Designing a minibinder against a Hint domain

A tryptophan sits at the heart of this site, with arginines close around it. It belongs to our target, a Hedgehog/Intein (Hint) domain-containing protein from Paracoccaceae.

Target sequence: MSQKTTGLEQTETEGTQVSLWGIVAGTEIMTLSGALPVEFLDAGDRVVTRDRGAVTLKRVFSQPVTSPLVKVACGALGHDRPDRPLFLLPRQKLLIRDWRARALYGAAQALVPVSKLIDGQYVTLTPARSLRLVTLEFDSAHVLYAGGVELEAPARVRA

Starting binder: GDPIMDWFFRQEGVTDSDVQPELRRMAAFYRVSSPGVKKTIEEEMLKYLTDDQLAKLAALLNQ

Backbone model:
Amino acid sequence: MSQKTTGLEQTETEGTQVSLWGIVAGTEIMTLSGALPVEFLDAGDRVVTRDRGAVTLKRVFSQPVTSPLVKVACGALGHDRPDRPLFLLPRQKLLIRDWRARALYGAAQALVPVSKLIDGQYVTLTPARSLRLVTLEFDSAHVLYAGGVELEAPARVRA
Amino acid sequence: GDPIMDWFFRQEGVTDSDVQPELRRMAAFYRVSSPGVKKTIEEEMLKYLTDDQLAKLAALLNQ
């Protein structure tokens, strides 16, 4: 069944360009009601943030996407964080406050795309897969918690 | 900054069993890092690691 095609080969589907920020369904996010899968959150829920305590979630929506994911093994970021494996979009920024921030940016802390933390053993890139991406909207940028790891939720970008 | 970050490797009360897993993670990251990042990690090693921790890291990197 080999089929030849002139410039129409298995061009890797680089996947949908995911310019919209979101969290992979199944990821647990800390709220005032405890850690909940992100897809269970609704507008009005009180989400725990590092920067401002509990903040009110303004909107939630989701969509299917195809994307590779970065797997962060349990404990991969030190201090027993995350407390379970996380699967994140490669561009997901994490607040890093240890030697990794110094190594990459010369700073005591930094917002670091998780793709920059890939080490091939504890933080690894996984093949593209279909997934449900959940977008949380707040009035401003915040730092959320997933398994104790600090994730940037960027400011809403809307007209 | 965060003072916890600056003293993790050298603070009193941090045991070898607390540090060894982090040295393994540092070695893994070092191996895949660009030359510039490797140089920066080396500079941080001298700043924060004890001689014993440096010897352990060197052993990990030679495996």

The binder has 63 residues, so every higher number here, including that tryptophan, W99, belongs to the target. The binder meets the site with an opening loop and two helices. All structures and binding outcomes here are computed, not measured. Each round changes the parent, the best design so far, which stays in place unless we name a new one.

1. What happens with F to L at position 9 and A to V at position 28? Result: predicted binding is about the same. In the loop, L9 gives up the contact F9 has with target W99. On the first helix, V28 keeps D119 and Y122 and adds Q121. Binder I41 and E44 now reach W99, perhaps compensating.

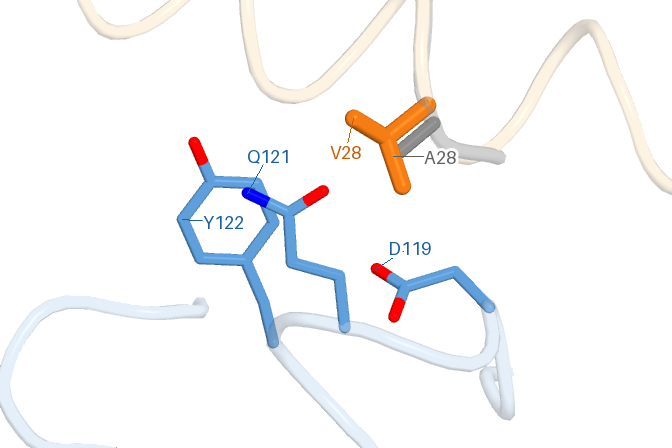
A to V at position 28 beside target D119, Q121 and Y122, with the old side chain gray, the new orange and the target blue. Here and below, any dashes link polar atoms that lie close in one sampled model; the description keeps to bonds found in a majority of the models.

2. Now take R to Q at position 25 and F to V at position 29, both on the first helix: what follows? Result: a large predicted loss. The parent's R25 hydrogen-bonds to the target's G75 backbone, while F29 nestles against W99, L104, L117 and D119. Shorter side chains may not span those distances, but the variant cannot be placed reliably.

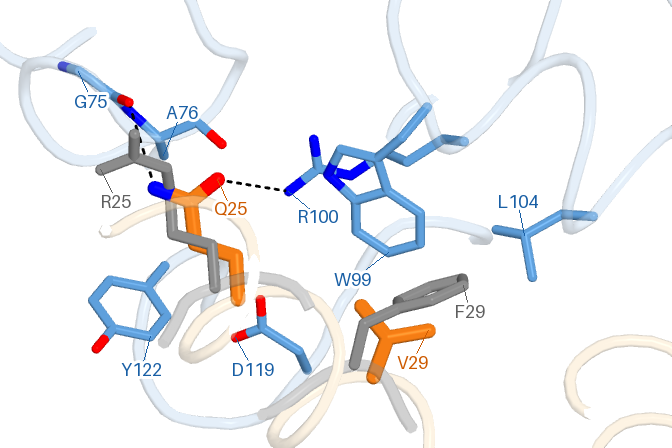
The changes at positions 25 and 29, with target G75, W99, L104 and Y122.

3. How about F to A at position 9 with E to L at position 44? Result: no real difference is predicted. A9 lets go of target W99, while binder I4 picks up W99 and R102. On the second helix, L44 keeps R102 and adds A103. The starting design appears able to spare the F9 ring.

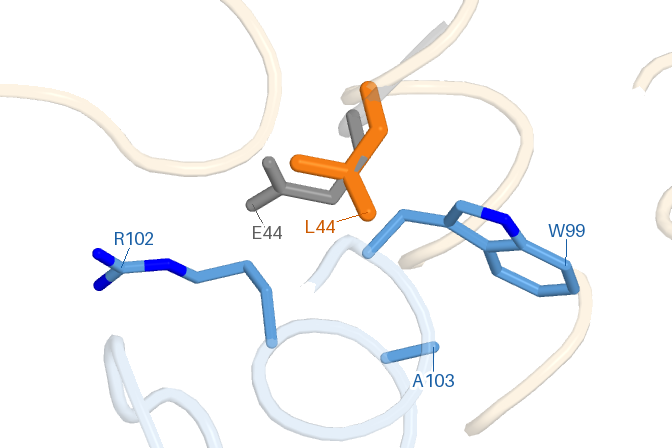
E to L at position 44, near target W99, R102 and A103.

4. What would you expect from E to Y at position 22 and A to E at position 28? Result: this is expected to be a much weaker binder. The parent's E22 hydrogen-bonds to target W99 and forms a salt bridge with R100, and A28 lies against acidic D119. Losing a charge pair and placing acid beside acid could both hurt, though no dependable pose emerges to check.

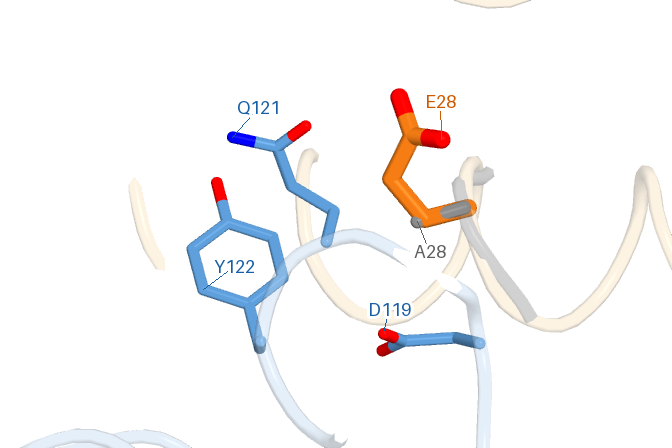
A to E at position 28, with target D119, Q121 and Y122.

5. Where do M to Y at position 5 and R to L at position 24 take us? Result: predicted binding stays roughly level. M5 touches target R97, D98 and R102, whereas Y5 keeps only D98. Position 24 just grazes Y122 either way. Neither original side chain seems essential here.

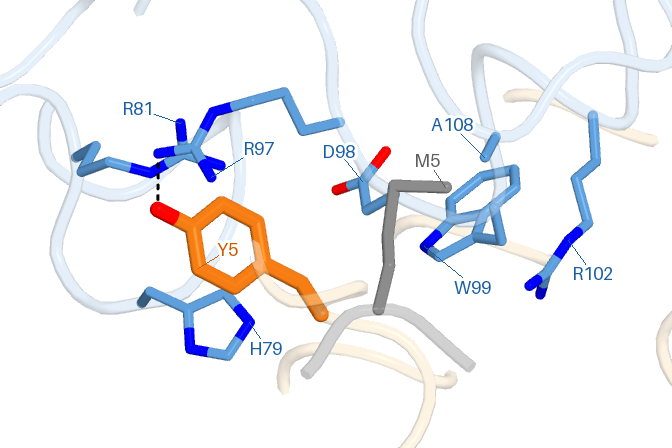
M to Y at position 5, with target R97, D98 and R102 among its surroundings.

6. What if the acids trade lengths, D to E at position 18 and E to D at position 44? Result: neither a predicted gain nor a loss. Position 18 makes no lasting target contact. D44 adds a salt bridge to target R102, and binder W7 meets W99, so the contacts alone do not explain the tie.

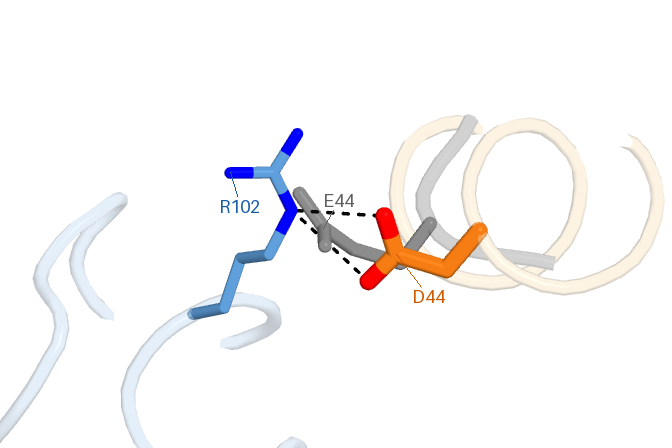
E to D at position 44, beside target R102.

7. And two aromatic rings, R to F at position 24 and E to Y at position 44? Result: a predicted loss. F24 rests more fully against target Y122 than R24 does, and Y44 adds a hydrogen bond to R102. These contacts leave the loss unexplained: touching more need not mean fitting better.

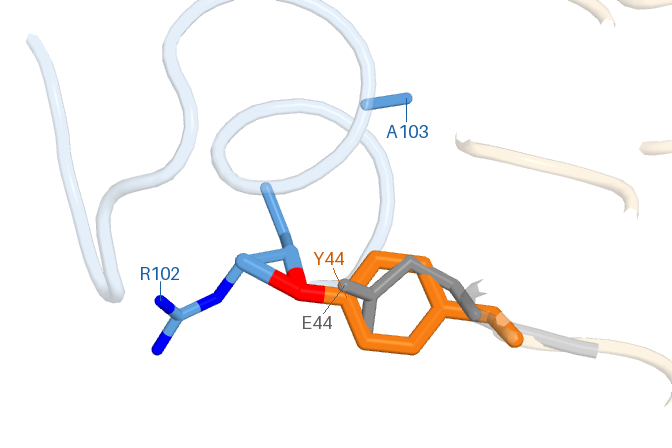
E to Y at position 44, near target R102 and A103.

8. What comes of M to P at position 5 and T to V at position 40? Result: the variant is expected to bind much like the parent. P5 gives up methionine's target contacts, again suggesting they are dispensable. V40, similar in shape to threonine, still sits against target A103.

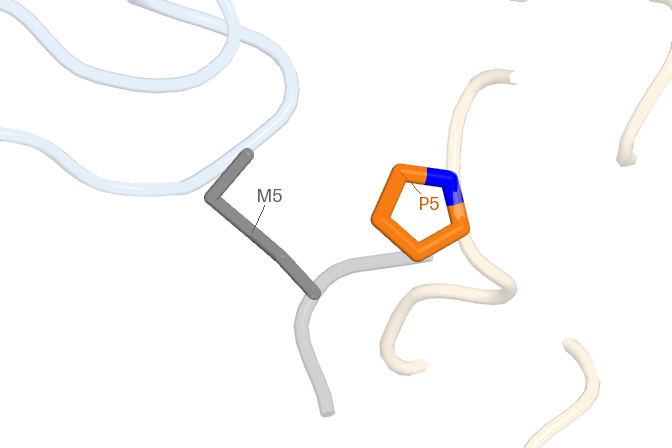
M to P at position 5, with the old binder laid onto the new pose.

9. How do E to V at position 22 and R to K at position 25 fare? Result: this is expected to be a weaker binder. The pose shifts, yet K25 preserves the hydrogen bond to target G75. V22 loses the R100 salt bridge and only brushes W99, making position 22 the likelier cause.

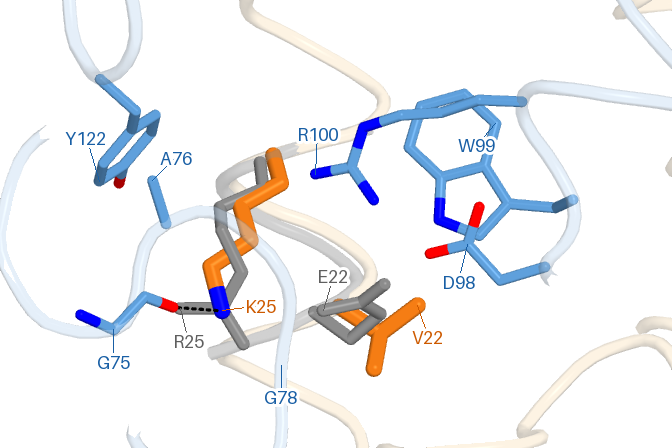
The changes at positions 22 and 25, with target G75, W99, R100 and Y122.

10. What about E to Q at position 22 with F to G at position 29? Result: the predicted loss is large. Glutamine lacks the charge that pairs E22 with target R100, and glycine removes the ring lying against W99 and L104 and may loosen the helix. Without a trustworthy pose, these remain inferences.

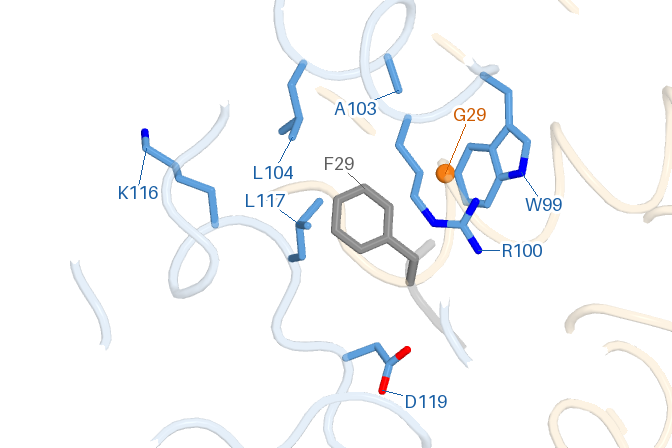
F to G at position 29, laid onto the earlier design's pose near target W99, L104 and L117.

11. What do D to N at position 6 and I to L at position 41 do? Result: a predicted gain, and this becomes the parent. Position 6 makes no stable target contact before or after. L41 keeps target A103 and adds W99, perhaps because leucine branches farther from the backbone. The pose also shifts, with binder F8 and target W99 forming a hydrogen bond between their backbones. Neither change is tested alone.

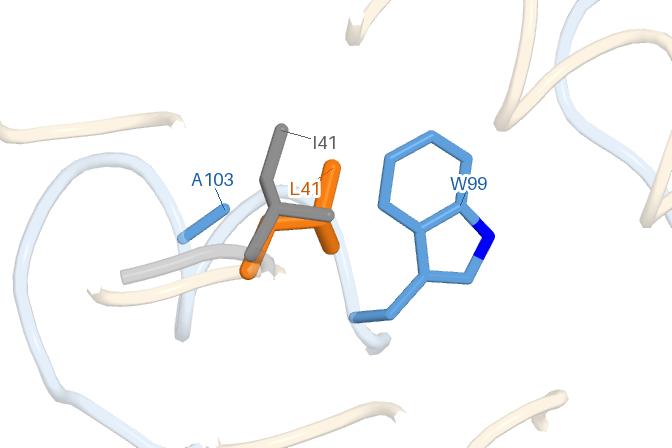
I to L at position 41, beside target W99 and A103.

12. From there, what follows F to I at position 8 and E to D at position 44? Result: this is expected to be a stronger binder, and both changes pass into the new parent. Position 8 leaves target W99 for G78 and H79, and D44 turns a simple contact with R102 into a salt bridge. Binder N6 gains hydrogen bonds to H79 and R97, while binder R10 leaves the like-charged R97. Since D44 is part of the tie in round 6, the rearranged loop may matter more.

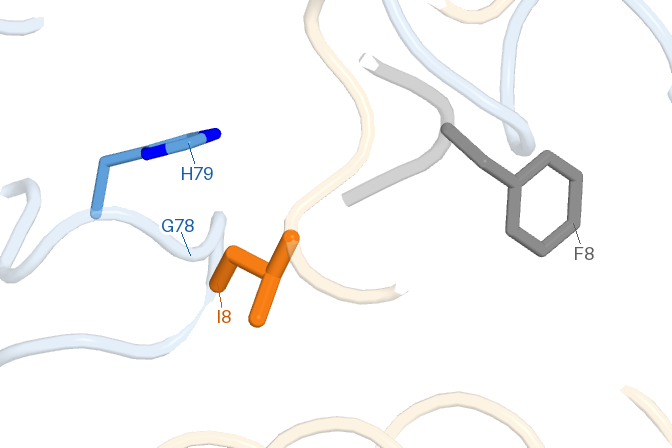
F to I at position 8 near target G78 and H79, with the old binder laid onto the new pose.

13. What is your guess for F to K at position 9 and V to D at position 37? Result: a large predicted loss. K9 loses target W99, D37 keeps L104 but loses A103, and binder N6 drops its hydrogen bonds. An acid on that nonpolar patch is plausibly costly, although F9 may also matter more in this parent.

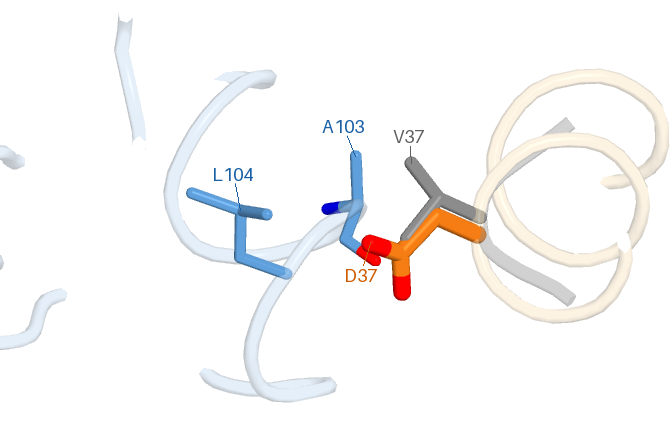
V to D at position 37, beside target A103 and L104.

14. How does the parent respond to D to E at position 18 and L to K at position 46? Result: predicted binding hardly moves. Neither position engages the target consistently, before or after, which probably explains it.

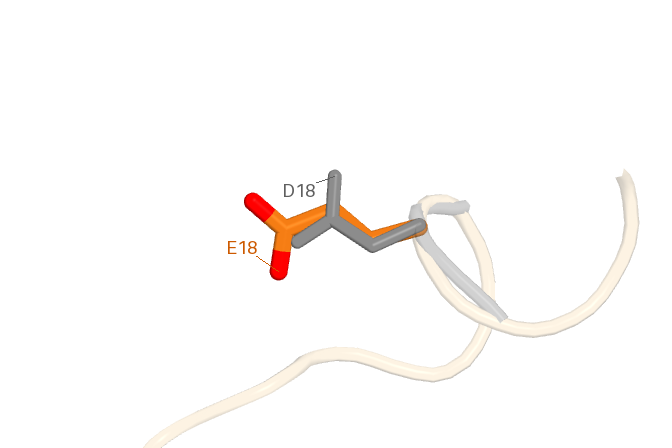
D to E at position 18, with no target residue near enough to draw.

15. What happens with N to D at position 6 and E to L at position 22? Result: a much weaker binder is expected. D6 loses the hydrogen bonds to target H79 and R97. L22 touches W99 but can neither hydrogen-bond to it nor pair with R100. The pose shifts and binder I8 and F9 lose their contacts, suggesting that the polar links help position the loop.

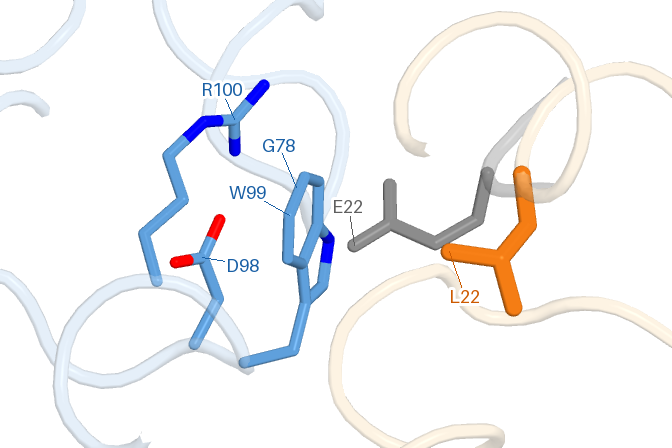
E to L at position 22, near target D98, W99 and R100.

16. And E to S at position 22 with R to P at position 24? Result: a large loss is predicted. S22 falls short of target W99 and R100, and binder N6 loses its hydrogen bonds. P24 leans on Y122, but proline can distort a helix, so either change could be responsible.

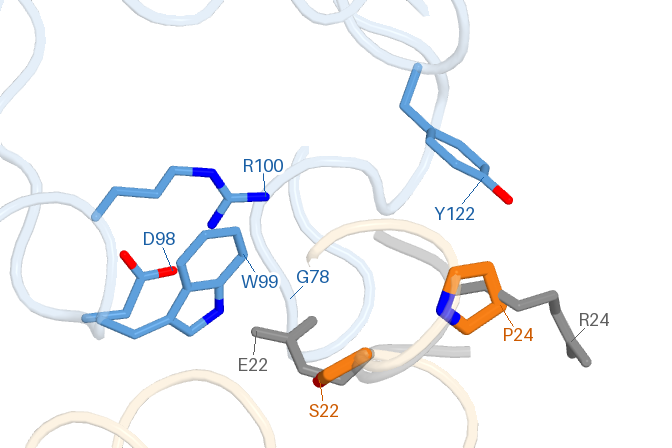
The changes at positions 22 and 24, with target W99, R100 and Y122.

17. Where do W to V at position 7 and R to L at position 24 lead? Result: the variant is expected to be a far weaker binder. W7 spans target D98, W99 and R102, while V7 holds none of them, and its neighbours N6 and I8 lose contacts too. L24 still grazes Y122 and is tolerated in round 5, so suspicion falls on position 7.

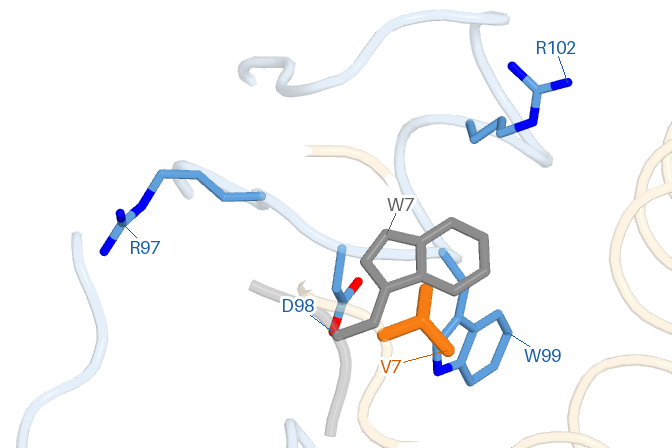
W to V at position 7, near target R97, D98, W99 and R102.

18. What of E to Y at position 22 and F to L at position 29? Result: a large predicted loss. Tyrosine cannot replace the salt bridge to target R100, and leucine, though hydrophobic, offers W99 and L104 no flat ring. The variant's placement is too uncertain to separate these explanations.

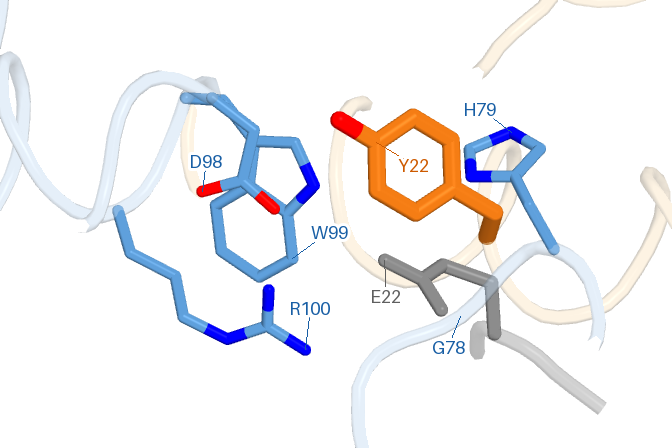
E to Y at position 22, with target H79, D98, W99 and R100.

19. How do R to V at position 25 and L to F at position 41 fare? Result: this is expected to be a much weaker binder. V25 keeps target Y122 but loses A76 and the G75 hydrogen bond. F41 keeps W99 but loses A103. The pose shifts and binder N6 loses its hydrogen bonds, perhaps through the missing anchor, the added bulk or both.

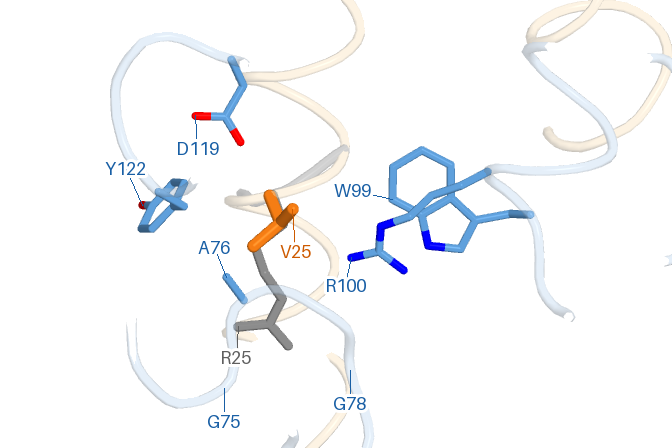
R to V at position 25, with target G75, A76, R100 and Y122.

The best design is therefore the parent from round 12, expected to be a much stronger binder than the start. It carries D to N at position 6, F to I at position 8, I to L at position 41 and E to D at position 44.

Final binder: GDPIMNWIFRQEGVTDSDVQPELRRMAAFYRVSSPGVKKTLEEDMLKYLTDDQLAKLAALLNQ

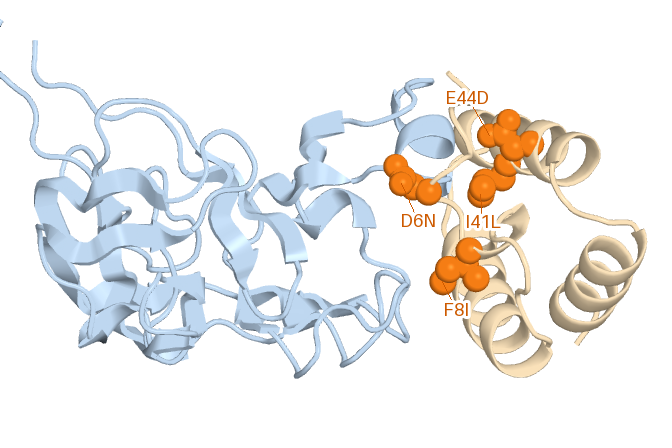
The whole final complex, target pale blue and binder pale orange, with side chains that differ from the start as orange spheres.

So what does this target want? The predictions favor surrounding its W99 with hydrophobic side chains, here binder W7, F9, M26, F29 and L41, with a small nonpolar V37 against A103 and L104. Around that core they favor well-placed polar groups: glutamate at 22 for W99 and R100, a long hydrogen-bond donor at 25 for the G75 backbone, and asparagine at 6 linking to H79 and R97. Binder I8 beside G78 and H79, and D44 paired with R102, complete the favored arrangement.

Binder positions 5, 18 and 46 appear forgiving. The predictions argue against replacing E22, shrinking W7 or F29, and putting acids at 28 or 37. Because every change comes with a partner, each preference is an inference, and the one for E22 has the most repeated support.